Tuning a nanobody against Tubby C 2

The target was Tubby C 2 from Peptoniphilaceae, possibly a single domain of the full protein. The site was a stretch of beta strands and adjoining loops, with several acidic side chains around a few hydrophobic ones.

Target sequence: MKTLYAKQKVFKLEDHYPITDGDEQAVYQVDQNLKIFGYEVHVSHADGTPAFVVTQELMHFLPTFHVDFENGERMTIKSRISFLKKKIDVEYSDSNLLITGDVWDWDFAIQEGEREVASVTRKFLTWGDTFTLEIFDDDYSDVAVAAMIVIDRLLDIEESAN

Starting nanobody: QVQLQESGGGLVQAGGSLRLSCAASGSILSDNSVGWYRQAPGKQREFVAISKSGKTYYAGSVKGRFTISRDNAKNTVYLQMNSLEPEDTAVYYCNVFADYRFYWGQGTQVTVSA

Folding the sequences together gives this model.
Amino acid sequence: MKTLYAKQKVFKLEDHYPITDGDEQAVYQVDQNLKIFGYEVHVSHADGTPAFVVTQELMHFLPTFHVDFENGERMTIKSRISFLKKKIDVEYSDSNLLITGDVWDWDFAIQEGEREVASVTRKFLTWGDTFTLEIFDDDYSDVAVAAMIVIDRLLDIEESAN
Amino acid sequence: QVQLQESGGGLVQAGGSLRLSCAASGSILSDNSVGWYRQAPGKQREFVAISKSGKTYYAGSVKGRFTISRDNAKNTVYLQMNSLEPEDTAVYYCNVFADYRFYWGQGTQVTVSA
């Protein structure tokens, strides 16, 4: 079990930013290119070894995201964010996960069946709003970080569709 | 699909140089992520150098001594290693992210004697 943090402002503004633990030590490094066509976000562990890549597959009615993990597994999310939809299906290798809760307010959980494996909340901390990931099952740490990145992009898509 | 083969490893005295090559059987686009990693006996695999999104990054322990480069016409990635130290002894692996997949080579041994 561990807690991870990402500052809200760097999510939108920085090409290169860390996701940290409670001592502000980097656990992941996120690399995005805000100037390219399409969507591709590379995430590595703090030591620089690759963890996963998030991509958007274009030309779909529903926004479609793939996460390709270093070990060869793939996660897929096909969804829109809406007030009527309380669950987002996450296809992950041979199992399905669910994102449940209030993604608009950044208060949601990731579940495997009825087991909550992680949660994401937005909290006010000393230096401003921070996304906080509670990882209850350490085997799902990469999945939780990836899901948070996809949800952030899905919210951007919904804001732009207005 | 990409297949990777490393070469250029060997035994070298401290202070010496080696150039590692990683030949790819598939196409490497100029914007694909390519990198070098190493694993010493009894240790976890660690990052050495990566070229991604038009930028290069190095581990602090090798910065200034090692240089990653690529020749896309030959589908080959290089690691020039200068001022080698015994602590650089490891199996070196190249890595490519292409076609939505990570590919790894089988590794090449580098041994630096005092």

All structures and outcomes here came from computation, and none was measured in an experiment. Numbering runs sequentially along each chain, without an antibody scheme. Each step was compared with the baseline, meaning the best design up to that point.

At the start, the binder's CDR3 and framework residues Tyr37, Phe47 and Trp104 covered the area around target Pro50. In CDR2, Lys52 and Lys55 formed salt bridges with target Asp31 and Asp15, respectively.

The first step, F97S+F102L, reduced predicted binding. In CDR3, Phe97 had rested against target Val53 and Asp68, and Phe102 against target Pro50, Phe52, Phe69 and Glu70. With both rings gone, the binder could not be placed reliably. Lost hydrophobic surface was a likely cause, though the two mutations could not be separated.

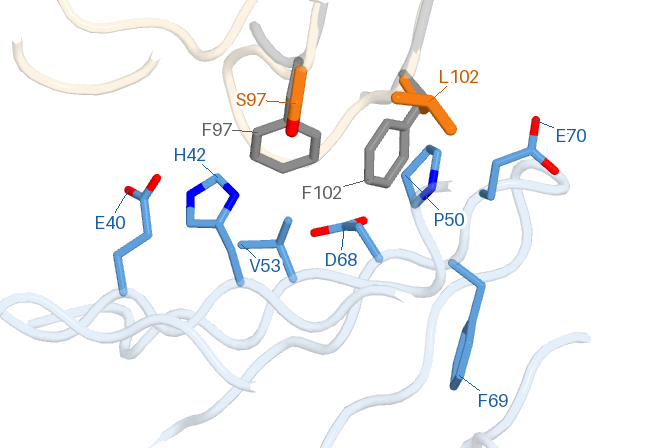
F97S+F102L laid onto the baseline pose near target Pro50, Val53, Asp68 and Phe69, with old side chains gray, new ones orange and target residues blue. In every panel, a dashed line is a polar contact in that particular model; the text goes by what most predictions agree on, which may be fewer bonds.

F97Y improved predicted binding and became the baseline. Tyrosine kept the contacts with target Val53 and Asp68, reached His42, and added a hydrogen bond to Asp68. A ring with a hydroxyl seemed well suited to a spot where a hydrophobic side chain lay near a carboxylate.

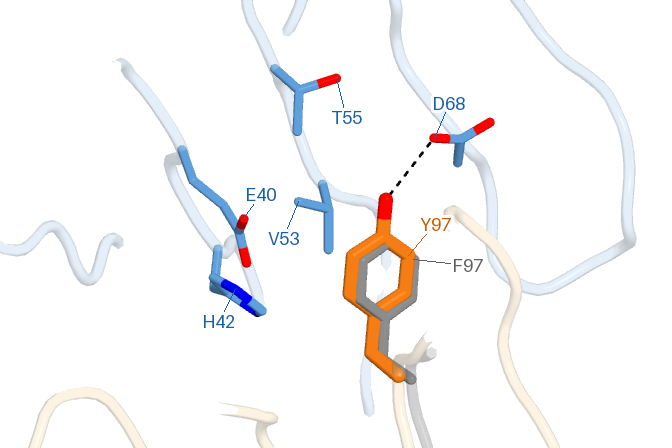
F97Y beside target His42, Val53 and Asp68.

With N95Y, computed binding went down sharply. Asn95, at the base of CDR3, had only grazed target Pro50, and the variant had no dependable pose. A bulky ring may have crowded the interface or disturbed the loop.

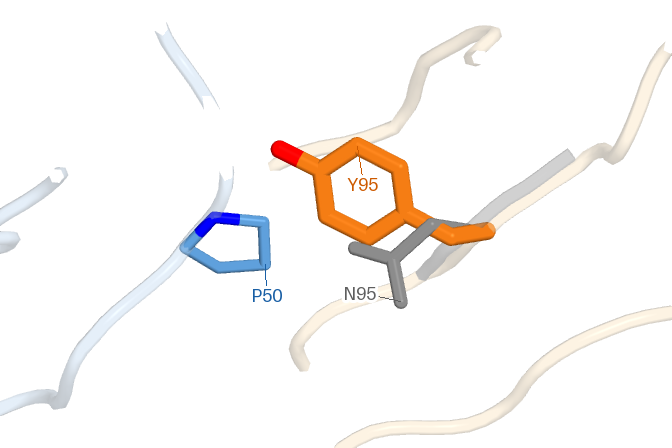
N95Y overlaid on the baseline pose, next to target Pro50.

S53L gave a far better predicted binder and was carried forward. Ser53 in CDR2 had touched only target Asn33. Leucine lay against target Asp31, Gln32, Glu40 and His42, with a backbone hydrogen bond to Asn33. Even polar residues offer carbon surface, and leucine probably filled space among them that serine had left empty.

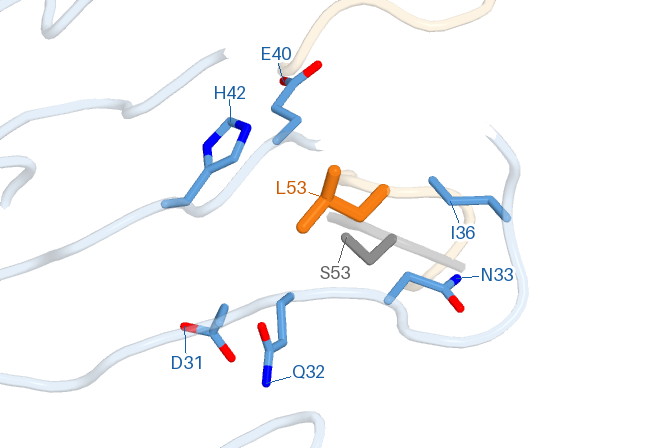
S53L among target Asp31, Gln32, Asn33, Glu40 and His42.

Predicted binding was greatly reduced by L53H+Y100S. His53 kept the backbone hydrogen bond but touched only target Asn33, giving up leucine's wider reach. In CDR3, Tyr100 had brushed target Thr55, Asp68 and Arg74, and serine still brushed the last two. The contacts pointed toward position 53, without isolating it.

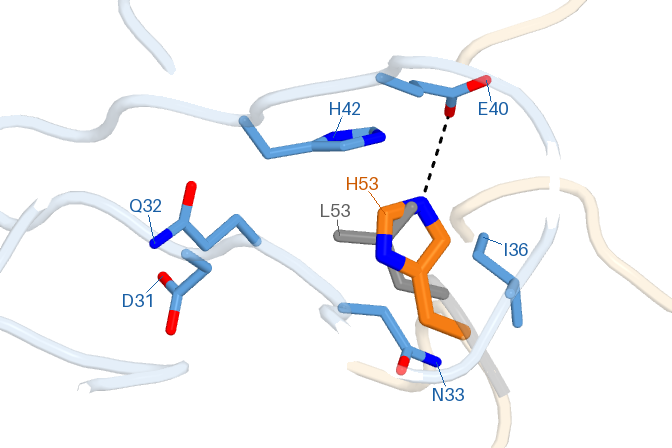
L53H near target Asp31, Asn33, Glu40 and His42.

Y97D made a much poorer predicted binder. Tyr97 had covered target Val53 and hydrogen bonded to Asp68, whereas the variant could not be positioned with confidence. Aspartate removed the ring and probably brought a negative charge up against Asp68.

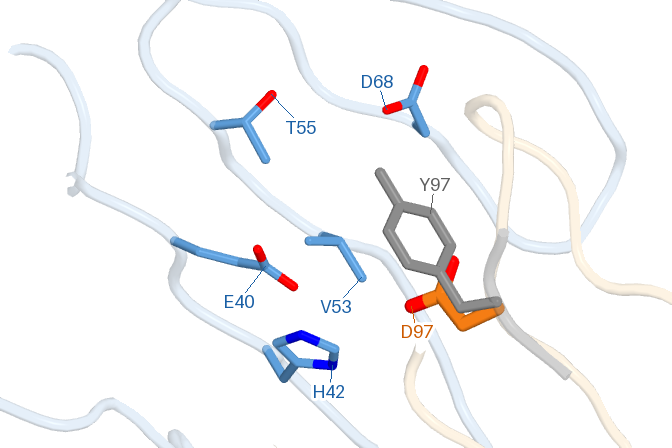
Y97D superimposed on the baseline pose by target Val53 and Asp68.

Computed binding went down steeply with F102I. Phe102 had spanned target Pro50, Phe52, Val53, Phe69 and Glu70, and no trustworthy pose emerged with isoleucine. Hydrophobicity alone was apparently not enough, as a shorter, branched side chain covers less than a flat ring.

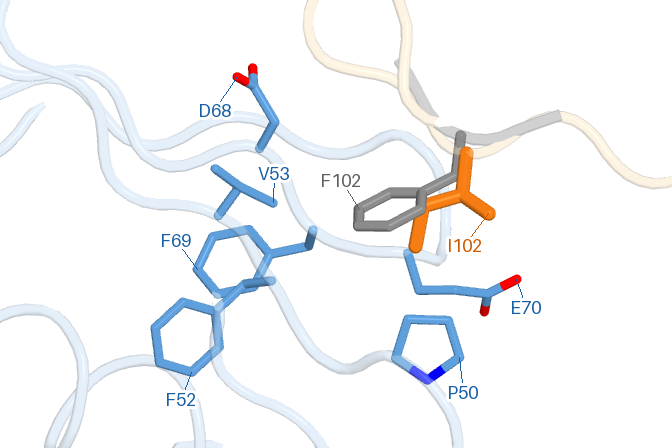
F102I laid onto the baseline pose near target Pro50, Phe52, Val53 and Phe69.

K52R+K55R improved predicted binding, and the pair joined the baseline. Arg52 repeated lysine's salt bridge with target Asp31 and its contact with His42. Arg55 kept the salt bridge to target Asp15, while also meeting Asn33 and hydrogen bonding to the Gln32 backbone. Nearby, binder Tyr57 gained contact with target Asp31. Arginine's broad guanidinium group can serve several partners at once, which may explain the gain, though neither mutation was tested alone.

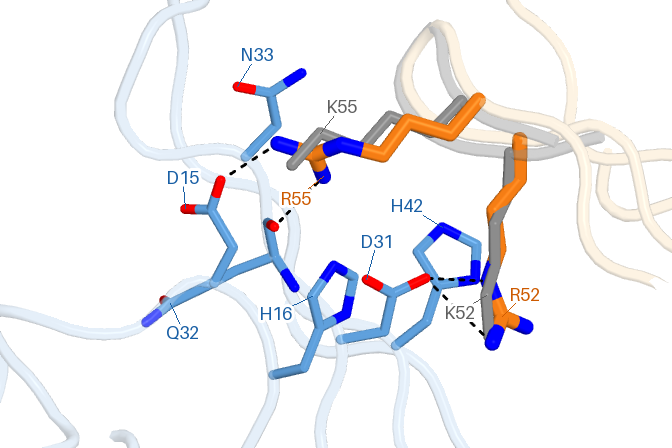
K52R+K55R with target Asp15, Asp31, Gln32, Asn33 and His42.

After D31L+N32R, predicted binding was essentially unchanged, so the baseline stayed. Neither of these binder CDR1 positions had been in steady contact. Leu31 still was not, while Arg32 formed a salt bridge with target Glu40. Meanwhile binder Arg45 lost target Thr49, and Arg55 lost Asn33. Those losses may have cancelled the gain, or the new bridge may simply have been worth little.

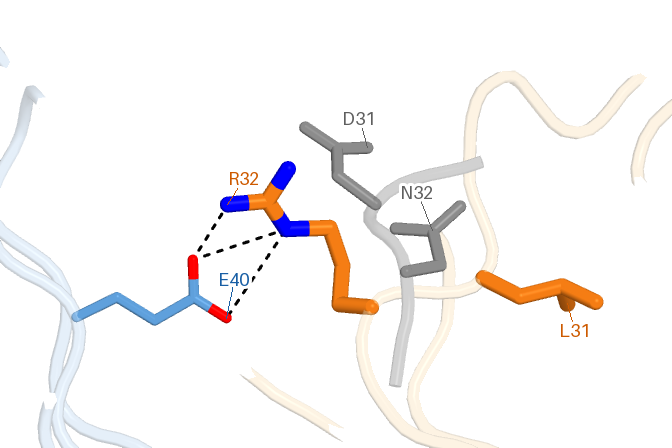
D31L+N32R and target Glu40.

L53G+Y100R left predicted binding about unchanged and was not kept. Gly53 retained only the backbone hydrogen bond to target Asn33. Tyr100 had leaned on target Thr55 and Arg74, whereas Arg100 lay along His66 and formed a salt bridge with Asp68. It also made a backbone hydrogen bond to Arg74, despite their like charges. A loss in CDR2 plausibly balanced a gain in CDR3.

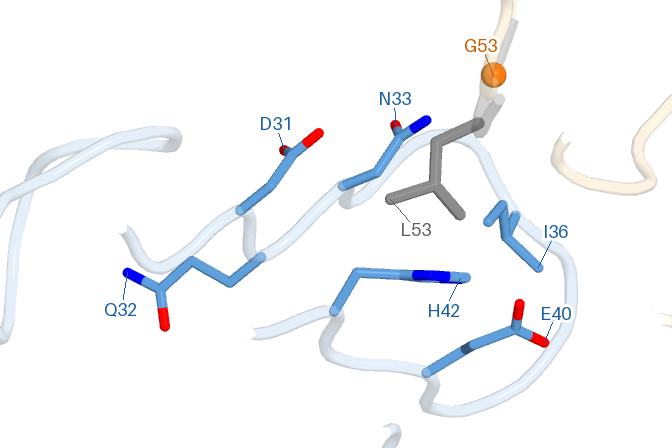
L53G near target Asp31, Gln32, Asn33, Glu40 and His42.

R52N+N95S sent computed binding far down. Asn52 hydrogen bonded to target His42 but lost arginine's salt bridge to Asp31, and Ser95 lost the faint contact with target Pro50. Binder Leu53 also slipped off target Glu40. Asparagine may have been too short to reach Asp31, but the change at 95 could equally have contributed.

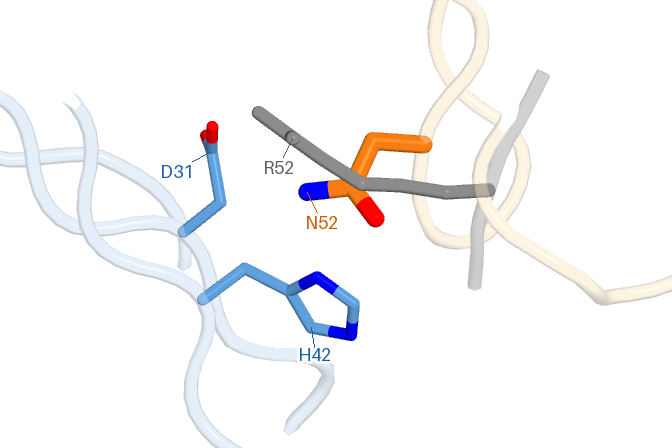
R52N beside target Asp31 and His42.

F102N greatly reduced predicted binding. The ring's contacts around target Pro50, Phe52 and Phe69 gave way to an uncertain pose. A small polar amide was presumably poor cover for that hydrophobic patch.

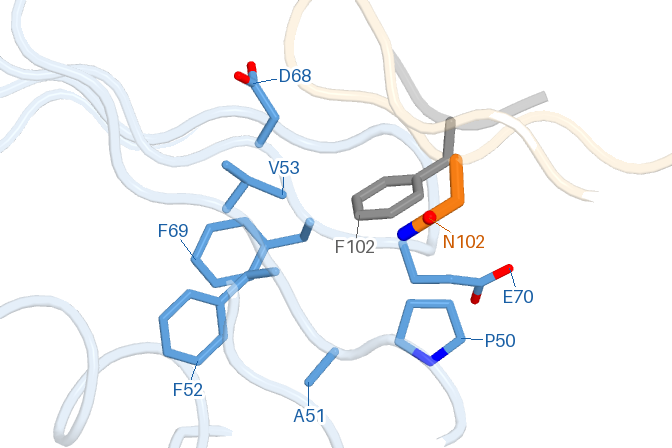
F102N overlaid on the baseline pose by target Pro50, Phe52 and Phe69.

L53G alone produced a poorer predicted binder. Glycine lost leucine's contacts with target Asp31, Gln32, Glu40 and His42 and merely skimmed Asn33. Binder Arg55 and Tyr57 shed contacts too, suggesting that leucine helped seat the whole loop. The result also implied that Y100R had compensated for L53G when the two were paired.

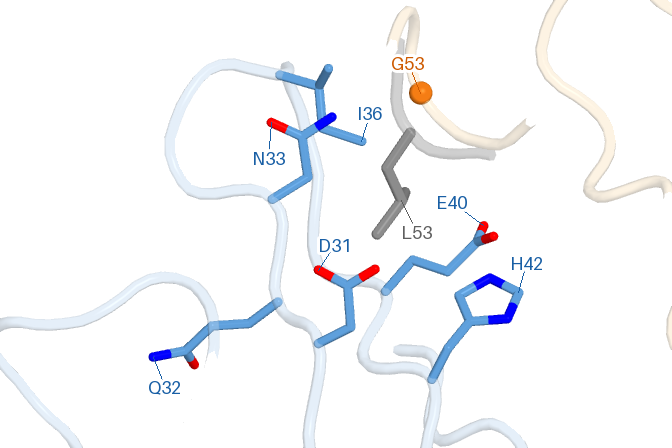
L53G with target Asp31, Gln32, Asn33, Glu40 and His42.

For F102S, computed binding went down heavily, and the binder had no reliable placement. Serine had almost no surface to offer target Pro50, Phe52, Val53 and Phe69, which fitted a need for the large ring.

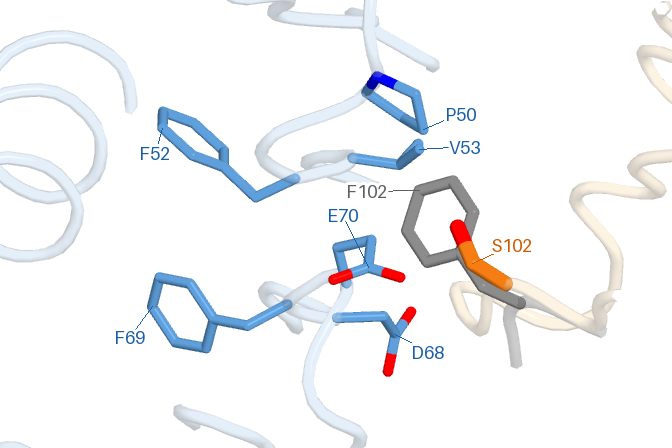
F102S superimposed on the baseline pose near target Pro50, Phe52, Val53 and Phe69.

Predicted binding was reduced with L53G+R55K. Gly53 only brushed target Asn33 and Ile36. Lys55 held the salt bridge to target Asp15 but lacked arginine's contacts with Gln32 and Asn33. Since L53G alone had already lost those contacts and lowered the prediction, this said little about lysine.

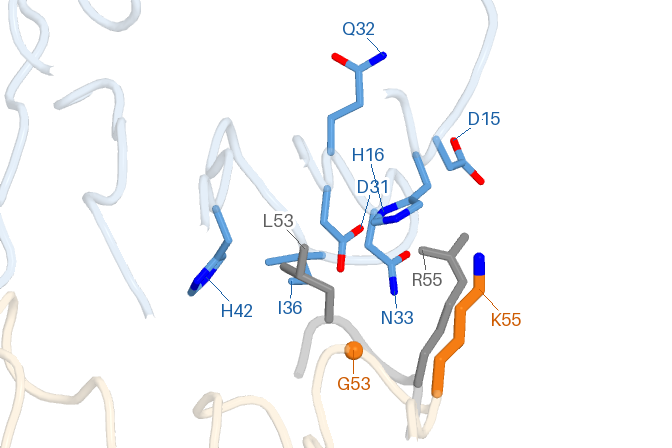
L53G+R55K near target Asp15, Asp31, Gln32 and Asn33.

V34A+L53G also lowered computed binding. Binder position 34, in CDR1, made no steady contact as valine or alanine. Gly53 again just grazed target Asn33, and Arg55 let go of Gln32 and Asn33, so the missing leucine seemed explanation enough.

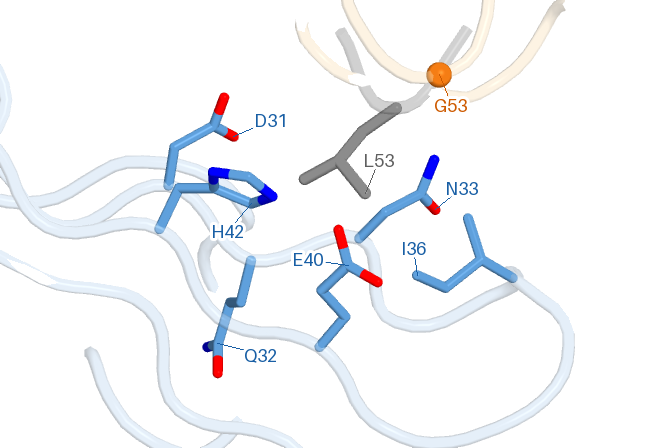
L53G beside target Gln32, Asn33, Glu40 and His42.

Y57N+F102I was a far poorer predicted binder. Tyr57 in CDR2 had touched and hydrogen bonded to target His16 and Asp31, while Asn57 made no lasting contact. Ile102 reached only target Glu70, leaving the hydrophobic patch. F102I had caused a large drop by itself, so the cost of Y57N remained unknown.

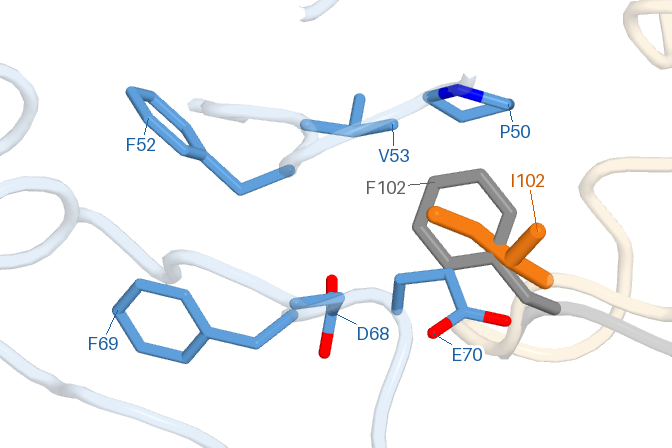
F102I near target Pro50, Phe52, Phe69 and Glu70.

With R52Q+Y100R, computed binding went up, and both mutations were kept. Gln52 traded arginine's salt bridge for hydrogen bonds to target Asp31 and His42, reaching the aspartate that the shorter asparagine had missed. Arg100 left tyrosine's spot on target Thr55, formed a salt bridge with Asp68, hydrogen bonded to His66 and made a backbone hydrogen bond to Arg74. Binder Arg100 and Arg101 both sat near the positive Arg74, apparently at a tolerable cost. The earlier L53G comparison suggested that Arg100 helped, but glutamine's share was not isolated.

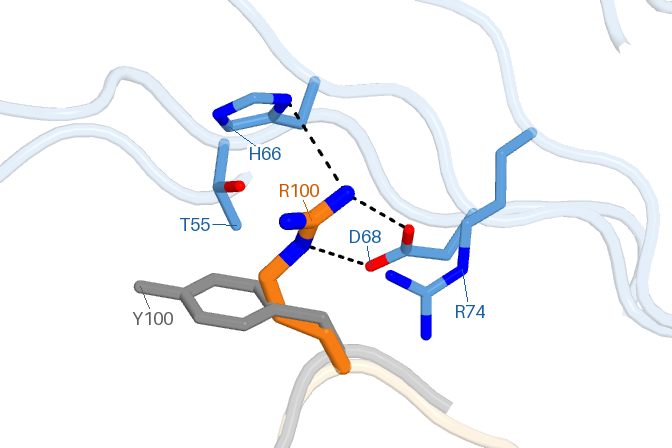
Y100R with target Thr55, His66, Asp68 and Arg74.

That design was the best overall. It carried K52Q+S53L+K55R+F97Y+Y100R relative to the start, and was a far better predicted binder with a confidently modelled interface.

Final nanobody: QVQLQESGGGLVQAGGSLRLSCAASGSILSDNSVGWYRQAPGKQREFVAISQLGRTYYAGSVKGRFTISRDNAKNTVYLQMNSLEPEDTAVYYCNVYADRRFYWGQGTQVTVSA

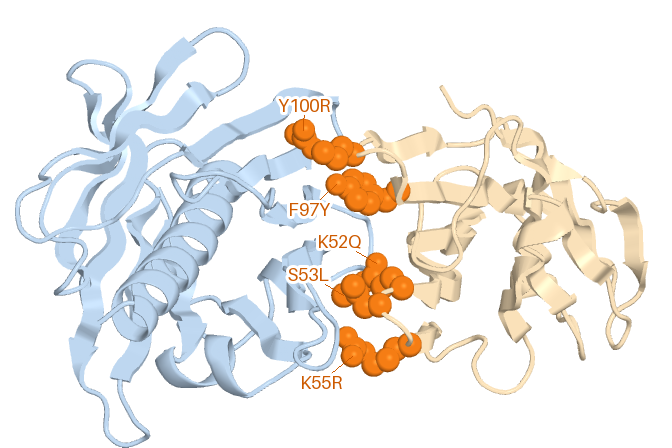
The final complex, with the target pale blue, the binder pale orange and side chains that differ from the start as orange spheres.

The predictions favored two aromatic anchors in CDR3: Phe102 over the target's Pro50, Phe52, Val53 and Phe69, and Tyr97 across target Val53 with a hydrogen bond to Asp68. Arginine at binder position 100 appeared to suit that same aspartate. Framework Tyr37, Phe47 and Trp104 supported this side of the interface, though they were never varied.

In CDR2, the predictions favored leucine at 53, filling the space by target Gln32, Glu40 and His42. Around it, the better designs had long hydrogen bond donors facing target Asp15 and Asp31: arginine at 55, and glutamine or arginine at 52, with Tyr57 alongside. They argued against smaller, nonaromatic side chains at 102, aspartate at 97, a bulky ring at 95 and glycine at 53, and showed no net benefit from the CDR1 change that added a salt bridge.